The surface this binder covers on the BolA-like protein is one face of a helix, together with the loops at either end and the start of a strand. The binder is an 84-residue miniprotein that lays two helices across it.

Here is the target: MSEPNVGRTAPAFAPTAAELEAALRDALAPQSLHVSDDSHQHAGHAGAREGGHYSVHLVSERFDGLSRLARHRLVYDAVASWMPRGIHALALTTLTPTEAARSTP

And here is the starting design: NSQEAKEEAARNAFFYLLSKLEELVNDYVLSPEDEEEIDKLLDKAEEAYYQYSKNYEEFKKKYKETKKLIKKLKKRLKKKAKAQ

Predicted structure:
């Protein structure tokens, strides 16, 4: 007896967290960087979804003096090659070292 | 391929909105209130993009709303610039 097949999709060309980290380190030289692959939280619950969902926490001196729009653009440029197919969503936290040191919860 | 077309459309829409916000930052003198509004519109653009994978109709609605708000801000900025 066959069960309903709610969706089979080809594996996405989503980057690993390590691949994202490498690209972001190369582009932004962060003092602190953490990348989380959140795709399991969405794919496993909603069926066979494609594209990666990531959380990125970046601390970089290069953000000093930049608006949040400019900071986010720098991130998107660094990972642009994955945006059409591999990256579906990025939750970004982009801080200077001063901001990160002052805003400890 | 309908699925691939939707993926490309969502990505293109997102980068279009970013480009439009960047044009405002580059082309006009911004008050602190204008900068705050740009940050809120950035949030809306990112939120719209996040909806693509969950609810394509909601993505389209949020994209259209955000695009209209950016156009409204641009008109206000143009009017301020003309007043010199």
């Amino acid at each position: 007896m066959s069960e309903p097949n709610v969706g089979r999709t080809a594996p996405a060309f989503a980057p690993t967290a390590a691949e994202l980290e490498a690209a972001l380190r190369d582009a932004l030289a962060p003092q602190s960087l953490h990348v989380s692959d959140d795709s399991h939280q969405h794919a496993g619950h909603a069926g066979a979804r494609e594209g990666g969902h990531y959380s990125v926490h970046l601390v970089s001196e290069r953000f000093d003096g930049l608006s949040r729009l400019a900071r986010h653009r720098l991130v998107y440029d660094a990972v642009a090659s994955w945006m059409p197919r591999g990256i579906h969503a990025l939750a970004l936290t982009t801080l200077t070292p001063t901001e990160a040191a002052r805003s400890t919860p | 391929n309908s699925q691939e077309a939707k993926e490309e459309a969502a990505r293109n829409a997102f980068f279009y909105l970013l480009s439009k916000l960047e044009e405002l930052v580059n082309d006009y003198v911004l008050s602190p209130e204008d900068e705050e509004e740009i940050d809120k519109l950035l949030d809306k653009a990112e939120e719209a993009y996040y909806q693509y994978s969950k609810n394509y109709e909601e993505f389209k609605k949020k994209y259209k709303e955000t695009k209209k708000l950016i156009k409204k801000l641009k008109k206000r900025l143009k009017k301020k610039a003309k007043a010199q």

Every structure and binding outcome we discuss is a prediction from a model, not a measurement.

At one end of the site, the target presents Ser67, Arg68 and Leu69. Its helix continues through His72, Arg73 and Tyr76 to Met83, and then a loop carrying Pro84, Ile87 and His88 leads to Ala89 in the strand. All replacements are in the binder, and each mutant is compared with the current lead, the best design so far.

## Position 15

Phe15→Lys, placed in the starting design, shifts predicted binding unfavorably. This phenylalanine in the binder's first helix rests against target Tyr76 and Met83, whereas lysine finds no lasting contact. A charged chain is probably a poor substitute on that nonpolar patch, so Phe15 stays.

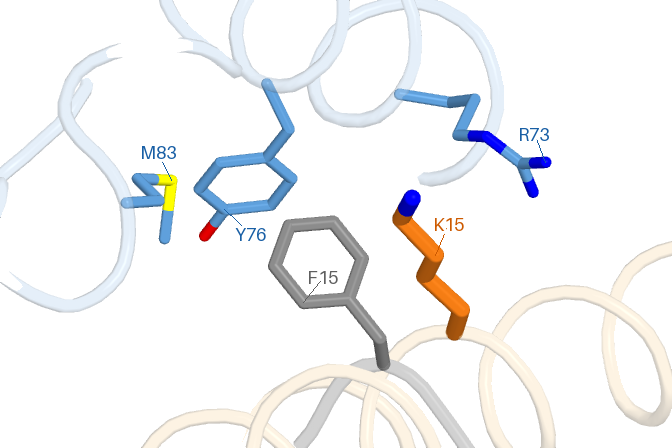
Phe15→Lys beside target Arg73, Tyr76 and Met83, with the old side chain gray, the new one orange and target residues blue. Only one of the repeated predictions is pictured each time, with dashes for its possible hydrogen bonds; a bond that most other predictions lack is treated as absent in the text.

## Position 11

Introduce Arg11→Val and you get an improvement in predicted binding. Both side chains lie against target Met83 and Pro84, but compact, uncharged valine plausibly suits these nonpolar partners better. Although binder Leu18 loses touch with target Arg73, this mutant becomes the current lead.

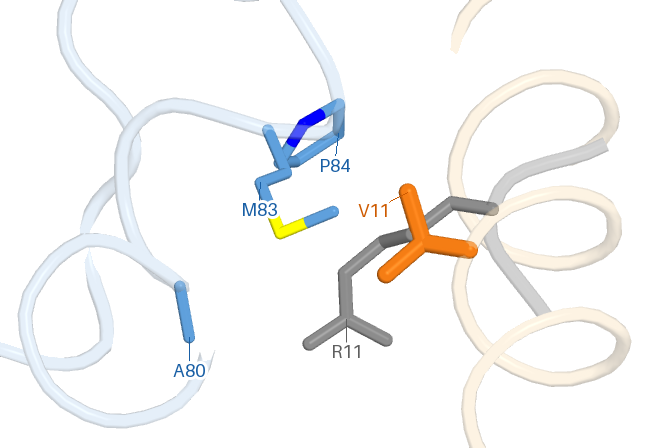
Arg11→Val with target Ala80, Met83 and Pro84.

## Position 21

With Leu21→Phe, the binder is predicted to grip far worse. Either residue meets target Leu69, but binder Glu7 now leaves target Pro84, and binder Tyr49 loses its hydrogen bond to the target's Ile87 backbone. The larger ring may disturb how the whole binder sits. We keep leucine.

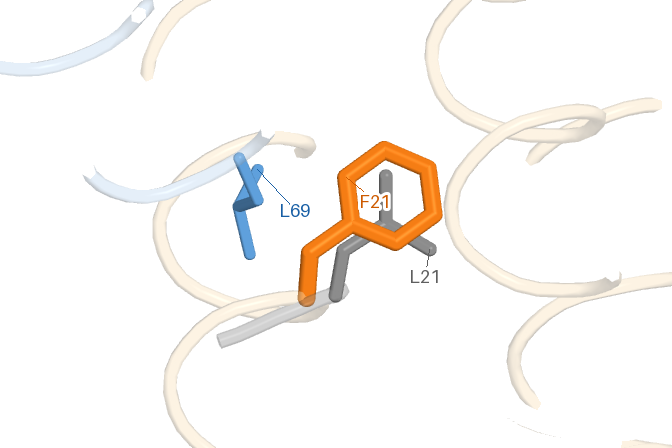
Leu21→Phe beside target Leu69.

## Positions 7 and 43

Glu7→Ile + Asp43→Ser, placed in the current lead, leaves computed binding about where it was. Isoleucine touches target Pro84 as glutamate does, while on the second helix serine trades a salt bridge with target Arg68 for a hydrogen bond. The two effects could be small or could cancel, and neither replacement is kept.

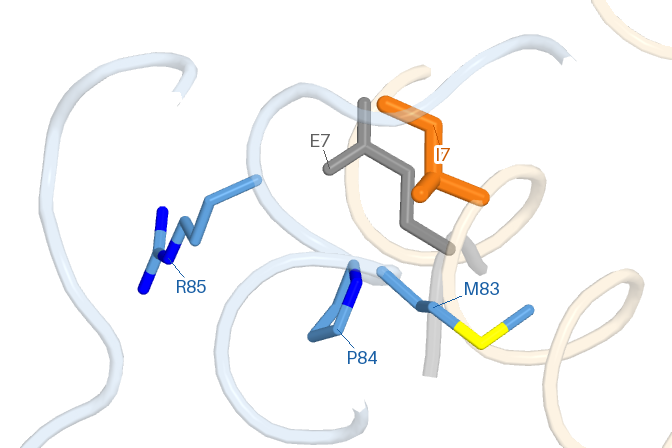
Glu7→Ile with target Met83, Pro84 and Arg85.

## Position 8

Introduce Glu8→Asn and predicted binding declines. Both residues only graze target Pro84, so the contacts do not explain the drop. Glu8 remains.

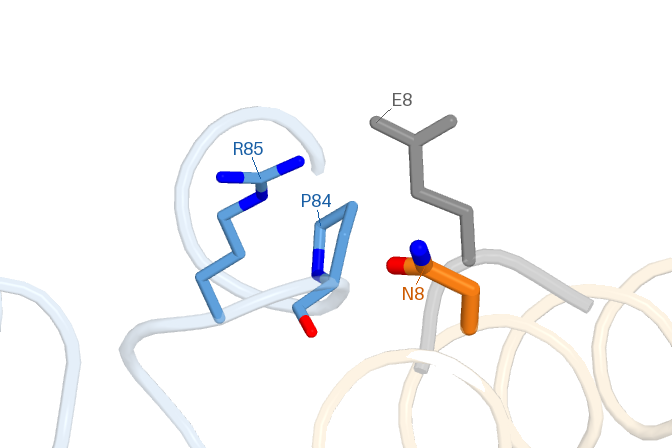
Glu8→Asn near target Pro84 and Arg85.

## Positions 11 and 18

With Val11→Met + Leu18→Tyr, the modeled grip is about the same. Methionine still covers target Met83 and Pro84. Where Leu18 touches only target Tyr76, tyrosine also reaches Leu69, His72 and Arg73, hydrogen bonding to the backbones of Leu69 and Arg73. Losses elsewhere, including the contact of binder Phe14 with target Met83, may offset that gain. The pair is set aside.

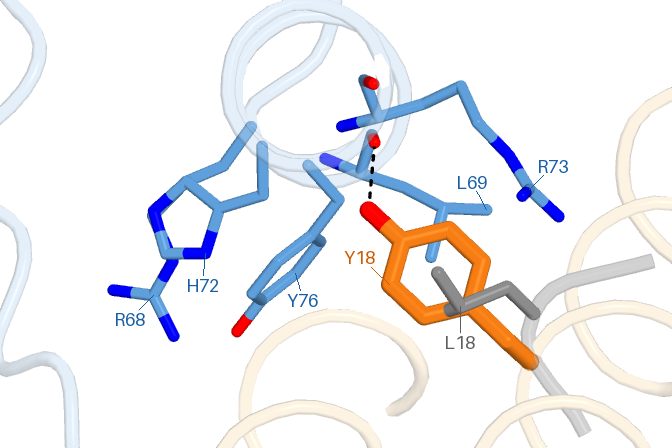
Leu18→Tyr among target Arg68, Leu69, His72, Arg73 and Tyr76.

## Position 39

Placing Asp39→Glu in the current lead leaves predicted binding essentially unchanged. The longer acid still lies against target Arg68 and adds a backbone hydrogen bond with it. Either acid seems at home beside that positive charge, and we stay with aspartate.

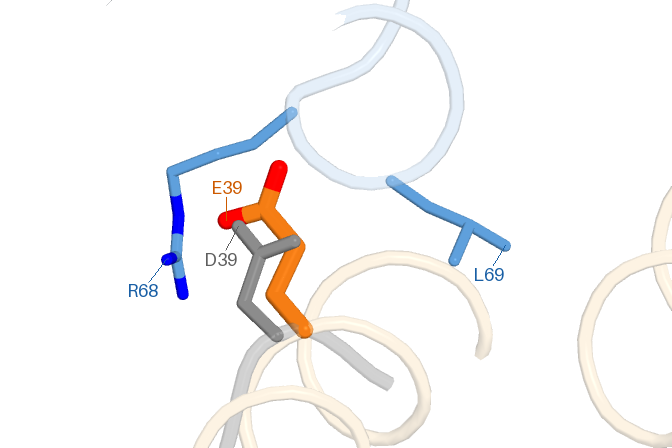
Asp39→Glu beside target Arg68 and Leu69.

## Position 11 again

Introduce Val11→Leu and you get no real shift in computed binding. Leucine meets the same target residues, Met83 and Pro84, which suggests that this spot accepts nonpolar side chains of more than one size. Valine is retained.

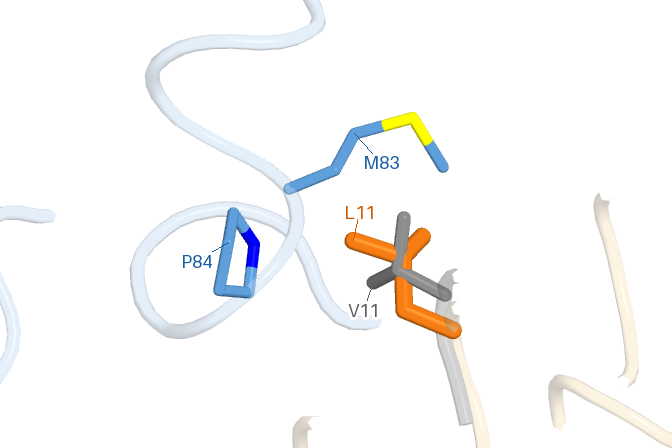
Val11→Leu with target Met83 and Pro84.

## Positions 39 and 52

With Asp39→Trp + Tyr52→His, the binder is expected to hold the target less well. Tryptophan contacts target Ser67 and Leu69 in place of Arg68. Histidine merely brushes target Pro84, giving up tyrosine's hydrogen bonds to His88 and the Met83 backbone, along with its packing against His88. Either replacement could be responsible, and both are dropped.

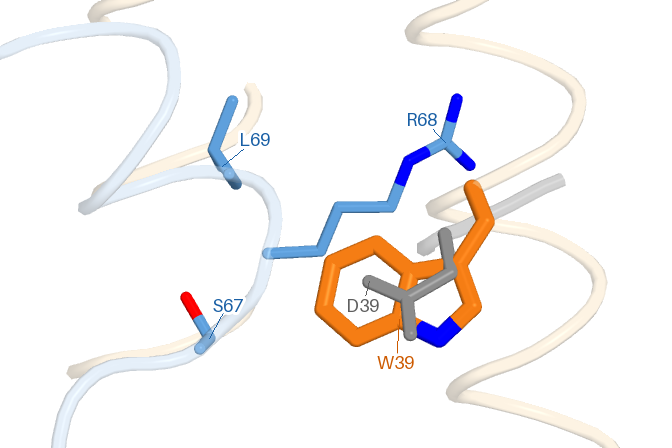
Asp39→Trp with target Ser67, Arg68 and Leu69.

## Position 49

Tyr49→Arg, placed in the current lead, leaves predicted binding much as it was. Arginine preserves tyrosine's contact with target Met83 and its hydrogen bonds to the Met83 and Ile87 backbones, and it also engages His88. A long side chain tipped with hydrogen bond donors can apparently do the same job. Tyrosine stays.

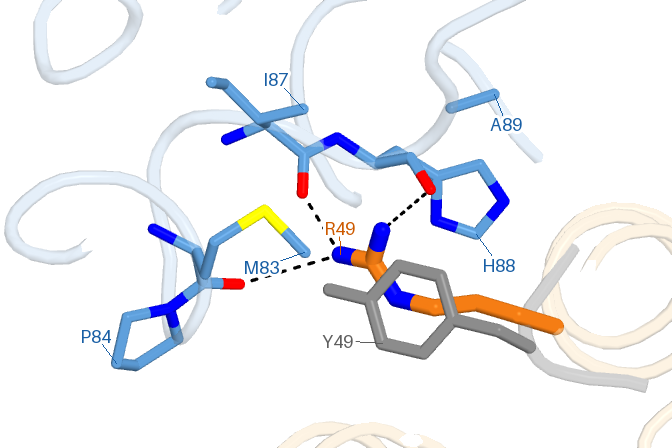
Tyr49→Arg with target Met83, Pro84, Ile87, His88 and Ala89.

## Position 22

Introduce Glu22→Ser and the result is a decline in modeled binding. Glutamate lies across target Leu69 and Arg73 and forms a salt bridge with the arginine. Short, neutral serine hardly reaches either, which likely explains the loss. We keep Glu22.

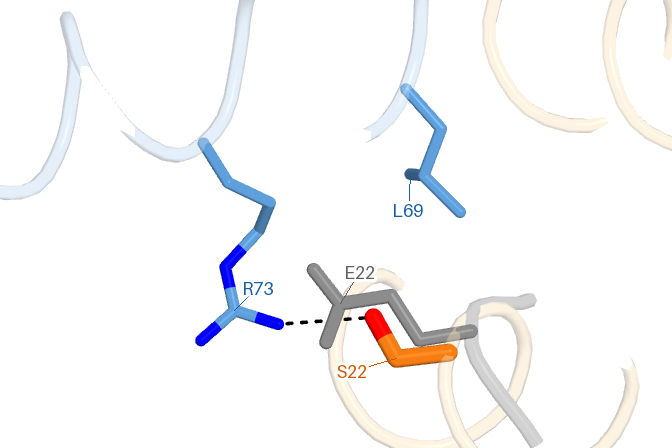
Glu22→Ser beside target Leu69 and Arg73.

## Position 8 again

With Glu8→Lys, the predicted grip is about the same. Lysine, like glutamate, only skims target Pro84. Since reversing the charge is tolerated, the loss of negative charge is unlikely to explain the earlier asparagine result. The current lead stands.

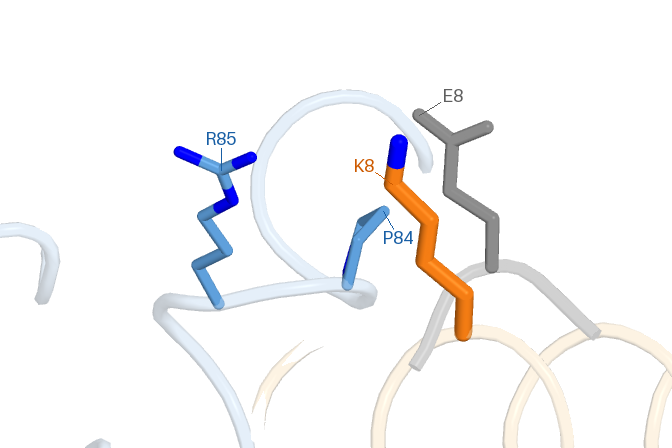
Glu8→Lys near target Pro84 and Arg85.

## Position 22 again

Glu22→Lys, placed in the current lead, shifts computed binding unfavorably. The salt bridge to target Arg73 disappears, and only a glancing contact with Leu69 remains. Both serine and lysine fall short here, suggesting that the negative charge matters and length alone is not enough. Glutamate stays.

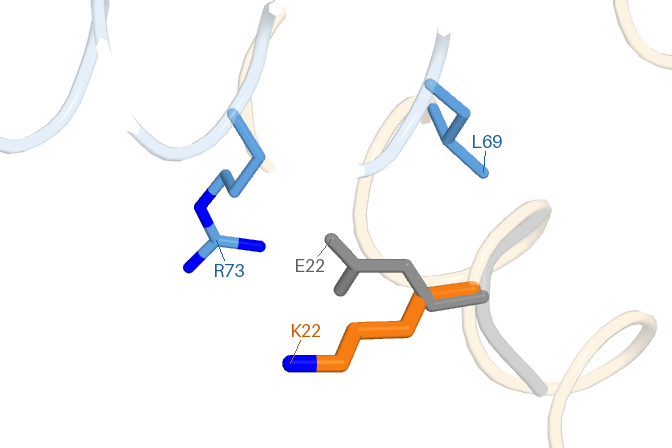
Glu22→Lys beside target Leu69 and Arg73.

## Position 25

Introduce Val25→Glu and predicted binding improves. Valine scarcely reaches target Leu69, while glutamate settles against it and hydrogen bonds to target Ser67. The extra length and polar tip seem to extend the interface at this end. Binder Tyr50 also gains a hydrogen bond to target Tyr76. Glu25 joins Val11 in the current lead.

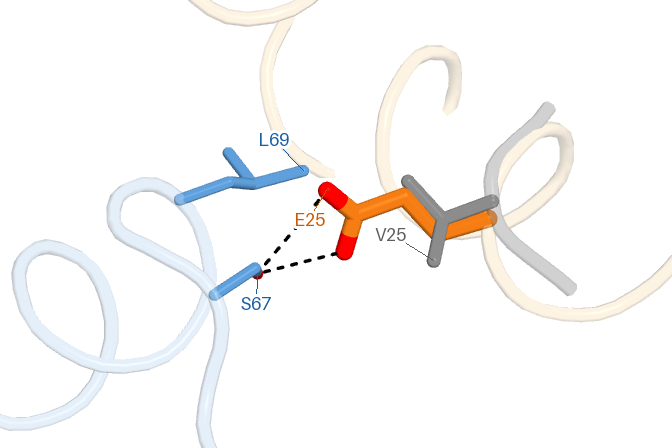
Val25→Glu with target Ser67 and Leu69.

## Positions 7 and 50

With Glu7→Ala + Tyr50→Glu, the binder is predicted to grip better. Alanine keeps the contact with target Pro84 but gives up a salt bridge to Arg85. Tyr50 touches target His88, Ala89 and Leu90 and hydrogen bonds to Tyr76 and the Leu90 backbone, whereas glutamate retains only Ala89. Binder Tyr49 does gain contact with target His88, but these changes are mostly losses and do not readily explain the improvement. Both replacements go forward, and we cannot credit either alone.

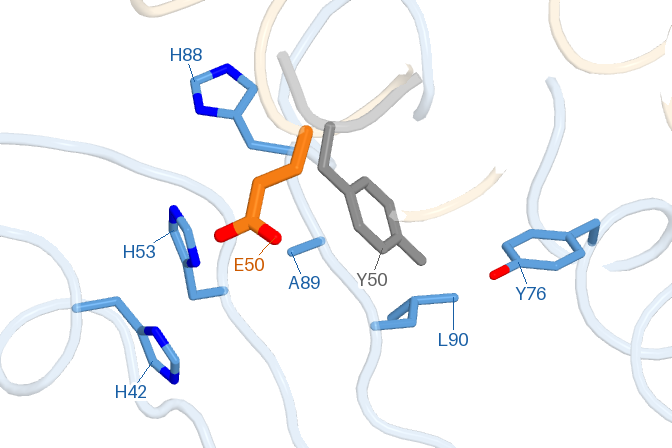
Tyr50→Glu with target His42, His53, Tyr76, His88, Ala89 and Leu90.

## Positions 49 and 50

Tyr49→Leu + Glu50→Thr, placed in the current lead, shifts predicted binding sharply for the worse. In the lead, Tyr49 lies against target Met83 and His88 and bonds to the Met83 and Ile87 backbones, while Glu50 touches target Ala89. The mutant cannot be placed reliably on the target, so its contacts are unknown. Leucine's side chain cannot make those hydrogen bonds, a plausible cause, though threonine may contribute. Neither is kept.

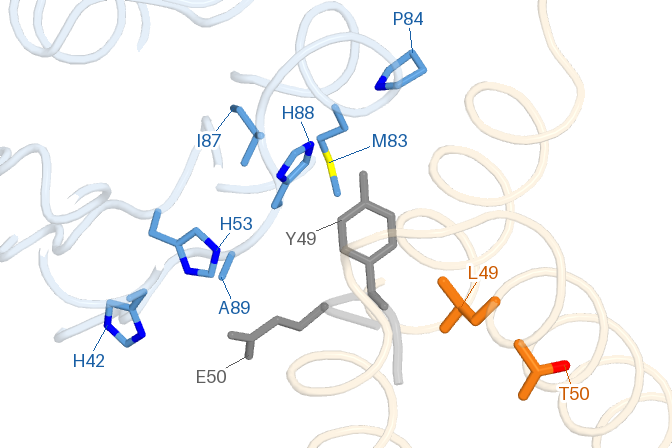
Tyr49→Leu + Glu50→Thr laid onto the earlier design's pose, near target residues including Met83, Ile87, His88 and Ala89.

## What the target wants

The best design carries Glu7→Ala + Arg11→Val + Val25→Glu + Tyr50→Glu. It is predicted to bind far better than the start, and its interface is modeled with confidence.

Here is its sequence: NSQEAKAEAAVNAFFYLLSKLEELENDYVLSPEDEEEIDKLLDKAEEAYEQYSKNYEEFKKKYKETKKLIKKLKKRLKKKAKAQ

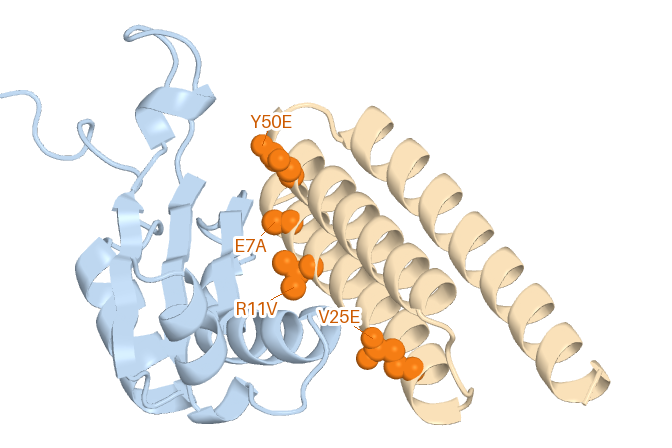
The whole final complex, with the target pale blue, the binder pale orange and side chains that differ from the start as orange spheres.

On the binder's first helix, the predictions favor a nonpolar face: valine or leucine at position 11 against target Met83 and Pro84, Phe15 against target Tyr76 and Met83, and Leu21 against target Leu69. Binder Phe14 and Leu18 complete that face in the model. Glutamates are favored alongside it, at position 22 to pair with target Arg73 and at position 25 to reach target Ser67.

On the second helix, position 49 does well with a long hydrogen bond donor, tyrosine or arginine, directed at the target's Met83 and Ile87 backbones. The model also sets binder Asp39 and Asp43 against target Arg68, binder Leu42 and Glu46 against target His72, and binder Tyr52 and Ser53 against target His88, though no mutant isolates their importance. Binder Ala7 and Glu50 are favored as a pair.

The predictions argue against lysine at position 15, phenylalanine at 21, removing the acid at 22 and asparagine at 8, as well as the pairs Trp39 with His52 and Leu49 with Thr50. Overall, they favor side chains whose size and chemistry fit the local surface, and extra contacts alone do not ensure better predicted binding.